Sequence variants of a minibinder against a Bacillota pyruvate kinase

A phenylalanine at the end of the C-terminal helix was the most distinctive residue of the site on the target, a Bacillota pyruvate kinase sequence that may represent a single domain. All structures and binding outcomes below were computed predictions, and none was measured experimentally.

Target sequence: MKGIIDRFEGDLAIVELENDKMININIKKLPSEAKEGSVIIIEDEIITIDKEETKKREEHIKKLLDDIFE

Starting minibinder, 83 residues: NEDAEERARRLLRKLARVVPNLMALGRGHLARIVARAVMEVFEERFGSVERAPEELAKLSPEGIKEVAWDIMRRVDEAAAARE

Structure prediction before any mutation:
Amino acid sequence: MKGIIDRFEGDLAIVELENDKMININIKKLPSEAKEGSVIIIEDEIITIDKEETKKREEHIKKLLDDIFE
Amino acid sequence: NEDAEERARRLLRKLARVVPNLMALGRGHLARIVARAVMEVFEERFGSVERAPEELAKLSPEGIKEVAWDIMRRVDEAAAARE
Repeated sequence: MKGIIDRFEGDLAIVELENDKMININIKKLPSEAKEGSVIIIEDEIITIDKEETKKREEHIKKLLDDIFE
Repeated sequence: NEDAEERARRLLRKLARVVPNLMALGRGHLARIVARAVMEVFEERFGSVERAPEELAKLSPEGIKEVAWDIMRRVDEAAAARE
């Protein structure tokens, strides 16, 4: 199951899942490099970062925001 | 006047795309930051969000860029304040 980290609140990451549900994940369970916008894969209580999808989305956002100045 | 109206409409179209696209990318928090920054800049500079099309059309090309810079400066500041 995939999700994306929307924001952090205290010790919790607020994550939007593929089904549009929001869940809270303790930050201690996340890889250390996790940040707002990281795409995560949740399997059997193991959480990893989908680095390729994360980078792809970051590039899309950069392009979207840079377009404002064009 | 025709170039100025086109510049104003172009900026507004670009801004209107940002929030929905950020929502689709799972970045709702960032989307809300952008929306707030836009509303604050338009209210402070133009008196209301509703007046933005008319007021933007009065600006020079440099004025349009200054509005865009102000918006993004506020976004960067709000995003950096996250804890």

At the start, that phenylalanine, target F69, lay against A68, W69 and M72 of binder helix 4. Binder helix 1 ran along target I61, L64 and I68, while the following loop and the beginning of helix 2 met a more polar patch around target D6 and E36. Each mutant was made from, and compared with, the best design so far, called the working design. Mutations always refer to the binder.

The model suggested that N21->F/R82->H severely hindered recognition of the target. Binder N21 in helix 1 had rested on target L64, and R82 in helix 4 had formed a salt bridge with target E36. The mutant had no reliable pose, and either the added bulk or the lost charge could have been responsible.

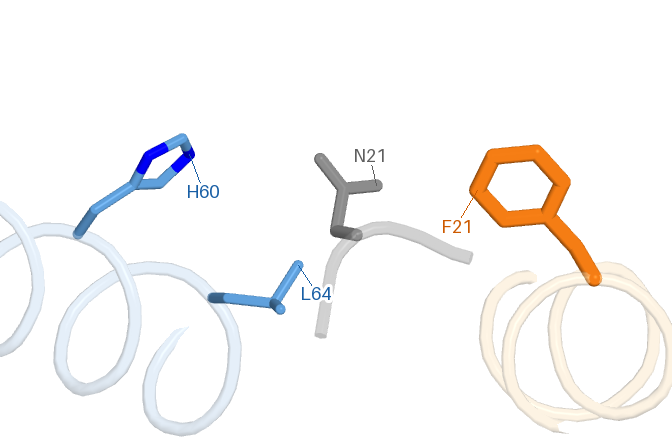
N21->F overlaid on the earlier pose near target H60 and L64, with the old side chain gray, the new one orange and target residues blue. Each close-up shows one of several predicted models, with close polar atoms joined by dashes; the text counts only contacts that most of the models share.

After G26->W, the binder was predicted to hold the target far more loosely. This loop glycine had only grazed target I4, D6, E16 and R57. The mutant could not be placed with confidence, perhaps because the turn had no room for an indole ring.

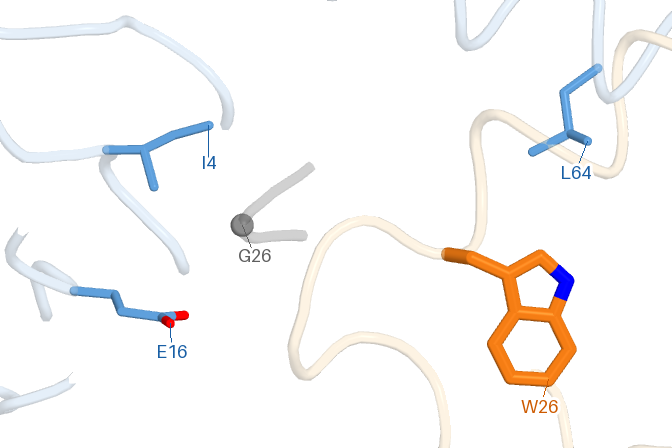
G26->W overlaid on the earlier pose near target I4, E16 and L64.

For L22->F, computed binding deteriorated sharply. The helix 1 leucine had packed against target I61 and L64, and no dependable complex emerged with phenylalanine. Both side chains are hydrophobic, so size or shape probably mattered.

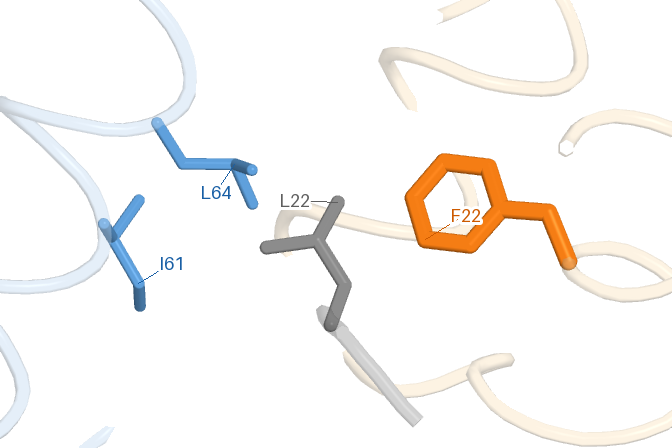
L22->F overlaid on the earlier pose beside target I61 and L64.

A68->I was judged a large loss for predicted binding. The helix 4 alanine had sat against target F69, and the mutant's placement was uncertain. A branched side chain may have crowded the aromatic ring.

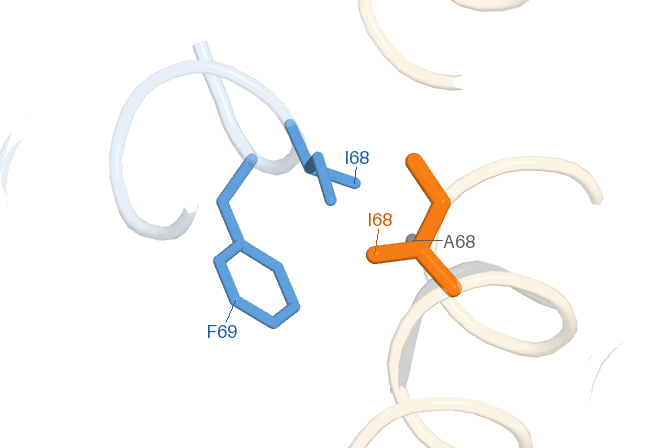
A68->I overlaid on the earlier pose beside target I68 and F69.

Modelling indicated that G28->R enhanced recognition of the target. At the start of helix 2, arginine kept the backbone hydrogen bond to target D6 and added a salt bridge with target E16. A positive charge plausibly suited this acidic patch, and the mutant became the working design.

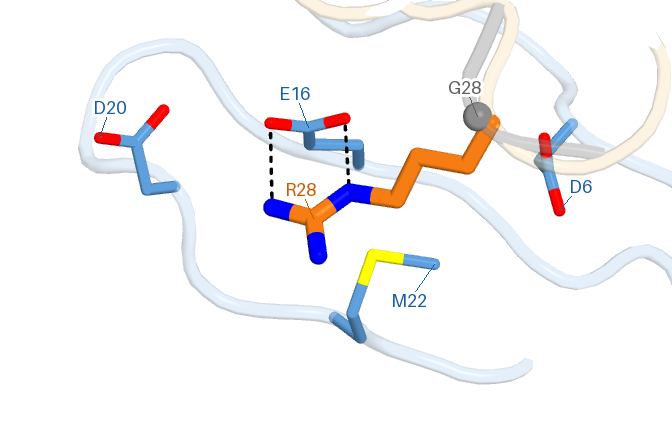
G28->R with target D6, E16, D20 and M22.

With N21->E, the binder was expected to hold on about as tightly as the working design. Glutamate retained the contact with target L64 and gained a hydrogen bond to target H60. That bond brought no evident benefit, and the mutation was not kept.

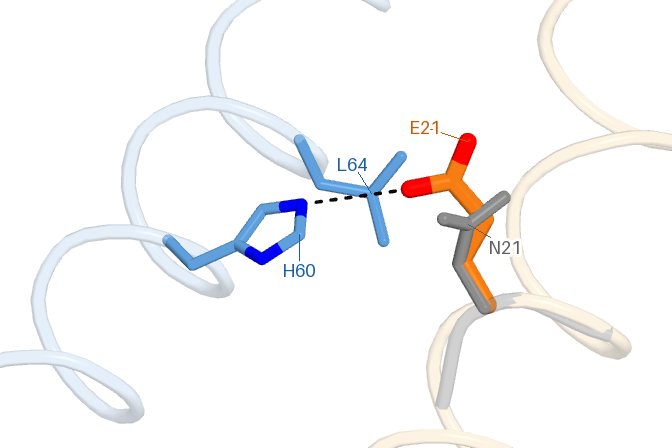
N21->E beside target H60 and L64.

Predicted binding fell steeply for L25->Y/L30->M. Binder L25 in helix 1 had packed against target H60 and I61 and hydrogen-bonded through its backbone to target R57, whereas L30 in helix 2 had only brushed target I61. No trustworthy pose remained. The closer involvement of L25 made tyrosine the likelier cause, although neither mutation was tested alone.

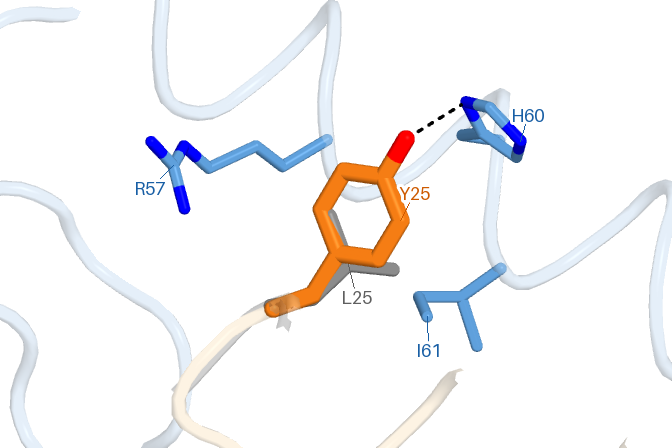
L25->Y with target R57, H60 and I61.

R28->K/E83->Q counted as a gain for computed binding. Lysine preserved both the backbone hydrogen bond to target D6 and the salt bridge with target E16. The binder's last residue, previously without a steady contact, now lightly touched target F8. These similar contacts did not explain the gain or show which mutation supplied it, and both were carried forward.

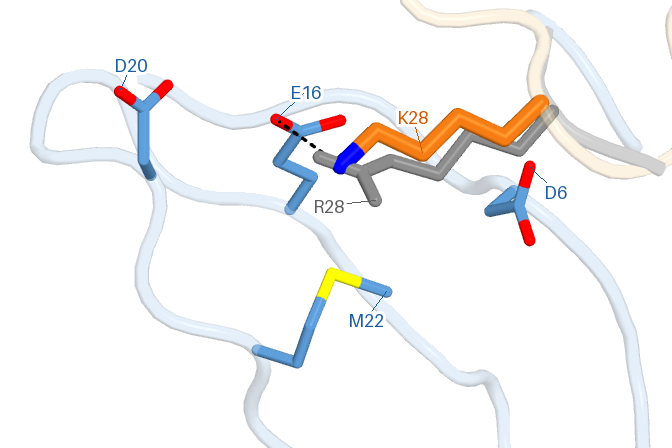
R28->K with target D6, E16, D20 and M22.

The model suggested that N21->Y hindered recognition. Tyrosine reached target H60 as well as the original partner, L64, but binder L25 lost its own packing against H60. The ring may have displaced a more useful contact.

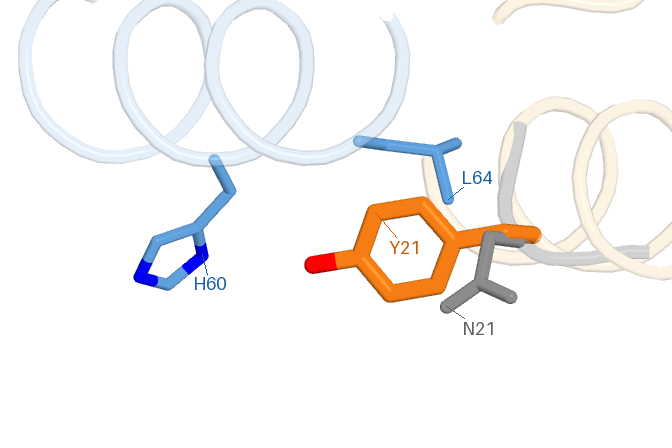
N21->Y beside target H60 and L64.

After K14->Y/M72->L, the modelled hold on the target was much looser. Binder K14 in helix 1 had hydrogen-bonded to the backbone of target D67 and E70 and lain against D67 and I68. Binder M72 had packed against target L65 and F69. With no reliable pose and two interface residues changed, the loss could not be assigned to either.

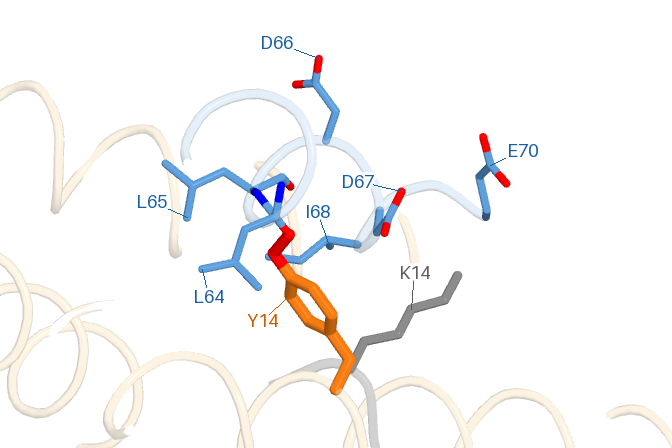
K14->Y near target D67, I68 and E70.

For R27->H, predicted binding deteriorated greatly. In the working design, this loop arginine lay against target G37, and the histidine mutant could not be positioned reliably. That modest contact did not readily explain so large an effect.

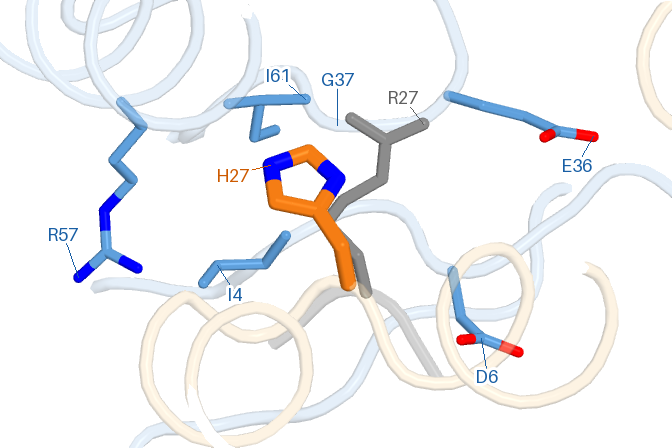
R27->H near target I4, D6, E36 and G37.

K14->Y/R27->Y amounted to a heavy loss for computed binding. It removed both the lysine that bonded to the backbone of target D67 and E70 and the arginine beside target G37, leaving no convincing complex. Losing positive charge near an acidic surface may have contributed, but the two effects were not separated.

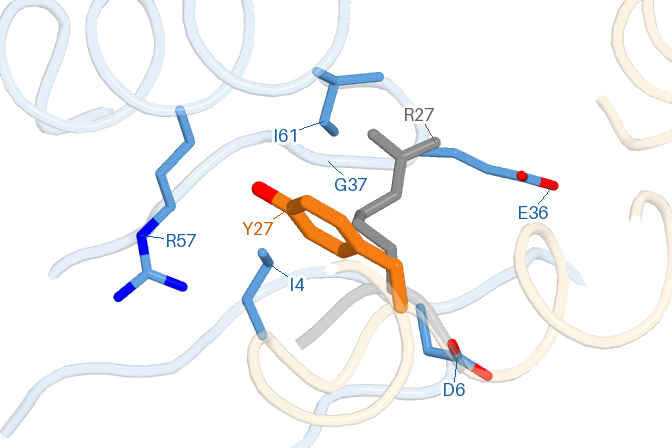
R27->Y overlaid on the earlier pose near target I4, E36 and G37.

Modelling indicated that V18->E strongly impaired recognition. The helix 1 valine had nestled against target L64 and I68, and the mutant had no well-defined placement. Burying a carboxylate against these hydrophobic side chains was probably costly.

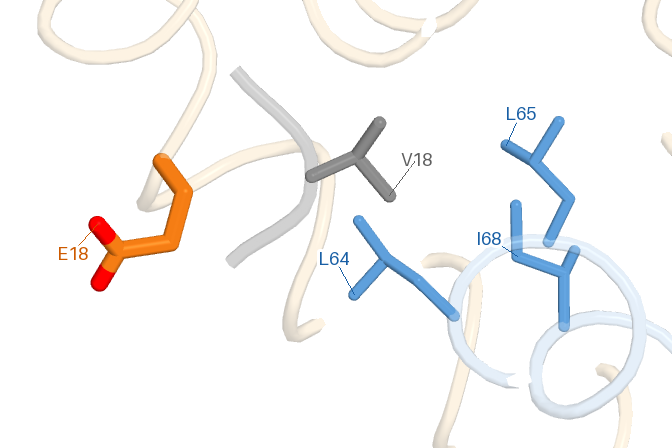
V18->E overlaid on the earlier pose beside target L64, L65 and I68.

With R27->N, the binder was predicted to hold on far more loosely than the working design. No dependable pose was obtained once the arginine against target G37 was replaced. Asparagine may have lacked the reach or charge suited to this loop position.

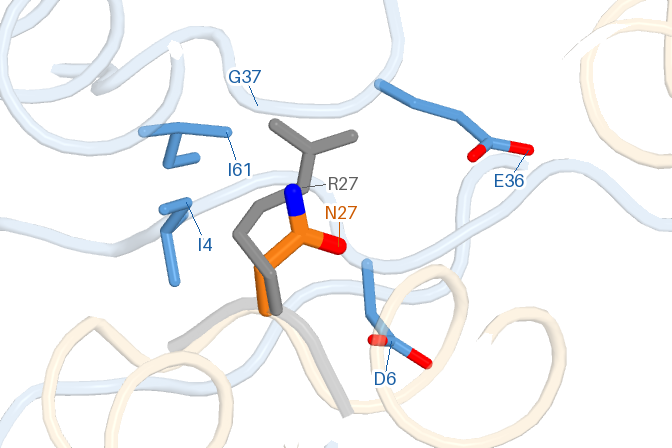
R27->N overlaid on the earlier pose near target I4, E36 and G37.

For V34->F, computed binding improved. The helix 2 valine had made no steady target contact, whereas phenylalanine reached target L65 and I68. Binder V18 also gained a contact with target L65. The ring appeared to fill a hydrophobic gap, and this mutant became the working design.

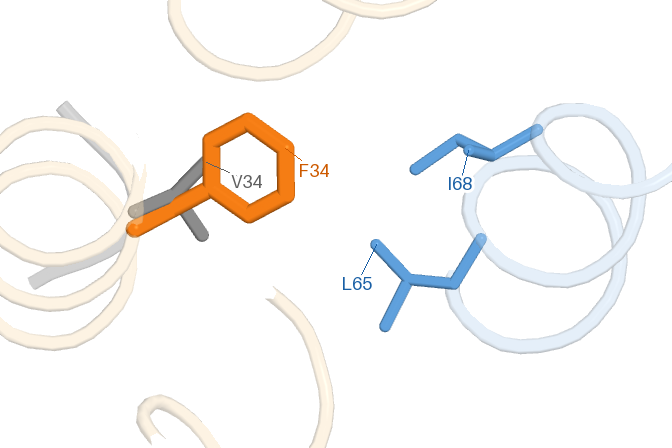
V34->F beside target L65 and I68.

N21->G was essentially neutral for predicted binding. Asparagine had rested on target L64, which glycine scarcely touched, suggesting that this contact contributed little. The working design kept N21.

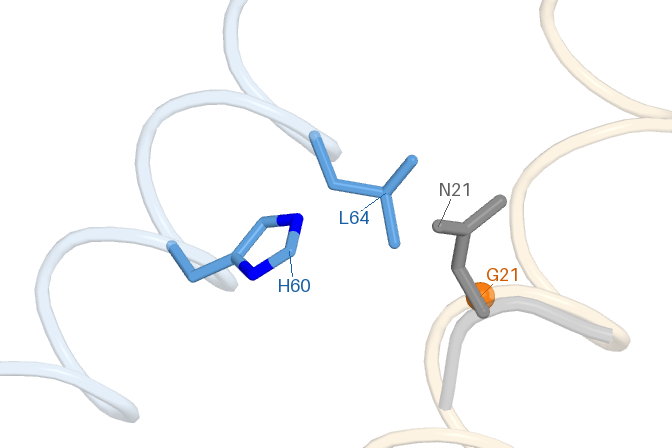
N21->G beside target H60 and L64.

The model suggested that F34->L greatly hindered recognition. Leucine did not maintain the ring's contacts with target L65 and I68, and binder V18 lost its contact with L65. Like valine, leucine seemed too small to span the gap.

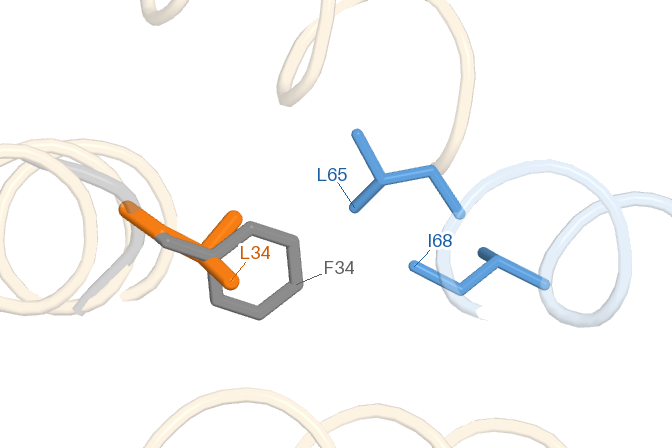
F34->L beside target L65 and I68.

After M72->A, the binder was expected to hold the target more loosely. Alanine still touched target F69 but no longer reached target L65, and binder V18 lost its packing against target I68. The length of methionine probably helped to keep this hydrophobic cluster together.

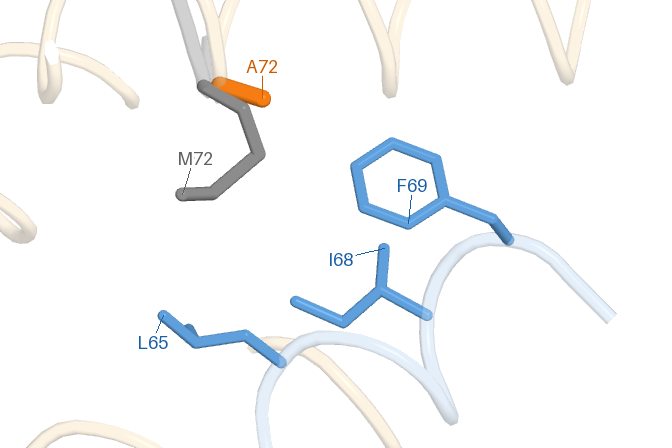
M72->A with target L65, I68 and F69.

R27->K was judged a large loss for modelled binding. Arginine had by now been lying against target I4 and G37, whereas lysine met G37 and I61. Binder R10 also lost its hydrogen bond to the backbone of target E70. Because the charge was conserved, arginine's length or flat guanidinium group seemed to matter.

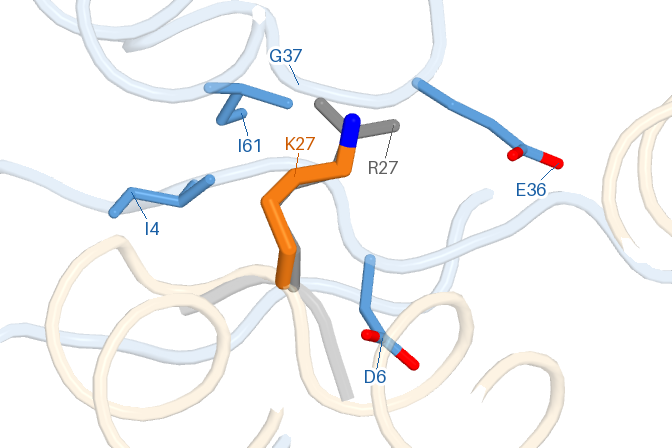
R27->K near target I4, G37 and I61.

The best design overall carried G28->K/V34->F/E83->Q relative to the start. It ranked far above the starting design in predicted binding, and its interface was modelled with confidence.

Final sequence: NEDAEERARRLLRKLARVVPNLMALGRKHLARIFARAVMEVFEERFGSVERAPEELAKLSPEGIKEVAWDIMRRVDEAAAARQ

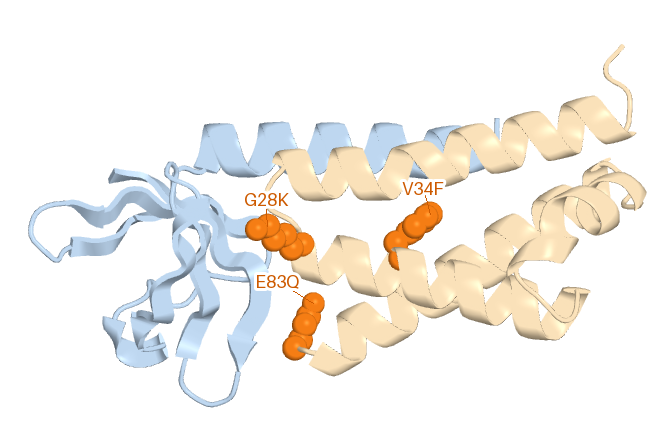
The whole final complex, with the target pale blue, the binder pale orange and the side chains that differ from the start as orange spheres.

Overall, the predictions favored a closely fitted hydrophobic surface against target I61, L64, L65, I68 and F69. On the binder, this comprised aliphatic L15, V18, L22 and L25, an aromatic ring at 34, a small residue at 68, W69 and a long methionine at 72. At the polar patch they favored arginine specifically at binder position 27 and a positive side chain at 28 facing target E16. Binder K28 and H29 made backbone hydrogen bonds to target D6, while binder R10 and K14 engaged the target's C-terminal backbone, although these bonds were not tested in isolation.

The predictions disfavored a negative charge at binder position 18, added bulk at 22, 26 or 68, smaller side chains at 34 or 72, and even a conservative replacement of R27. Binder position 21 tolerated glutamate or glycine, but an aromatic ring there appeared best avoided.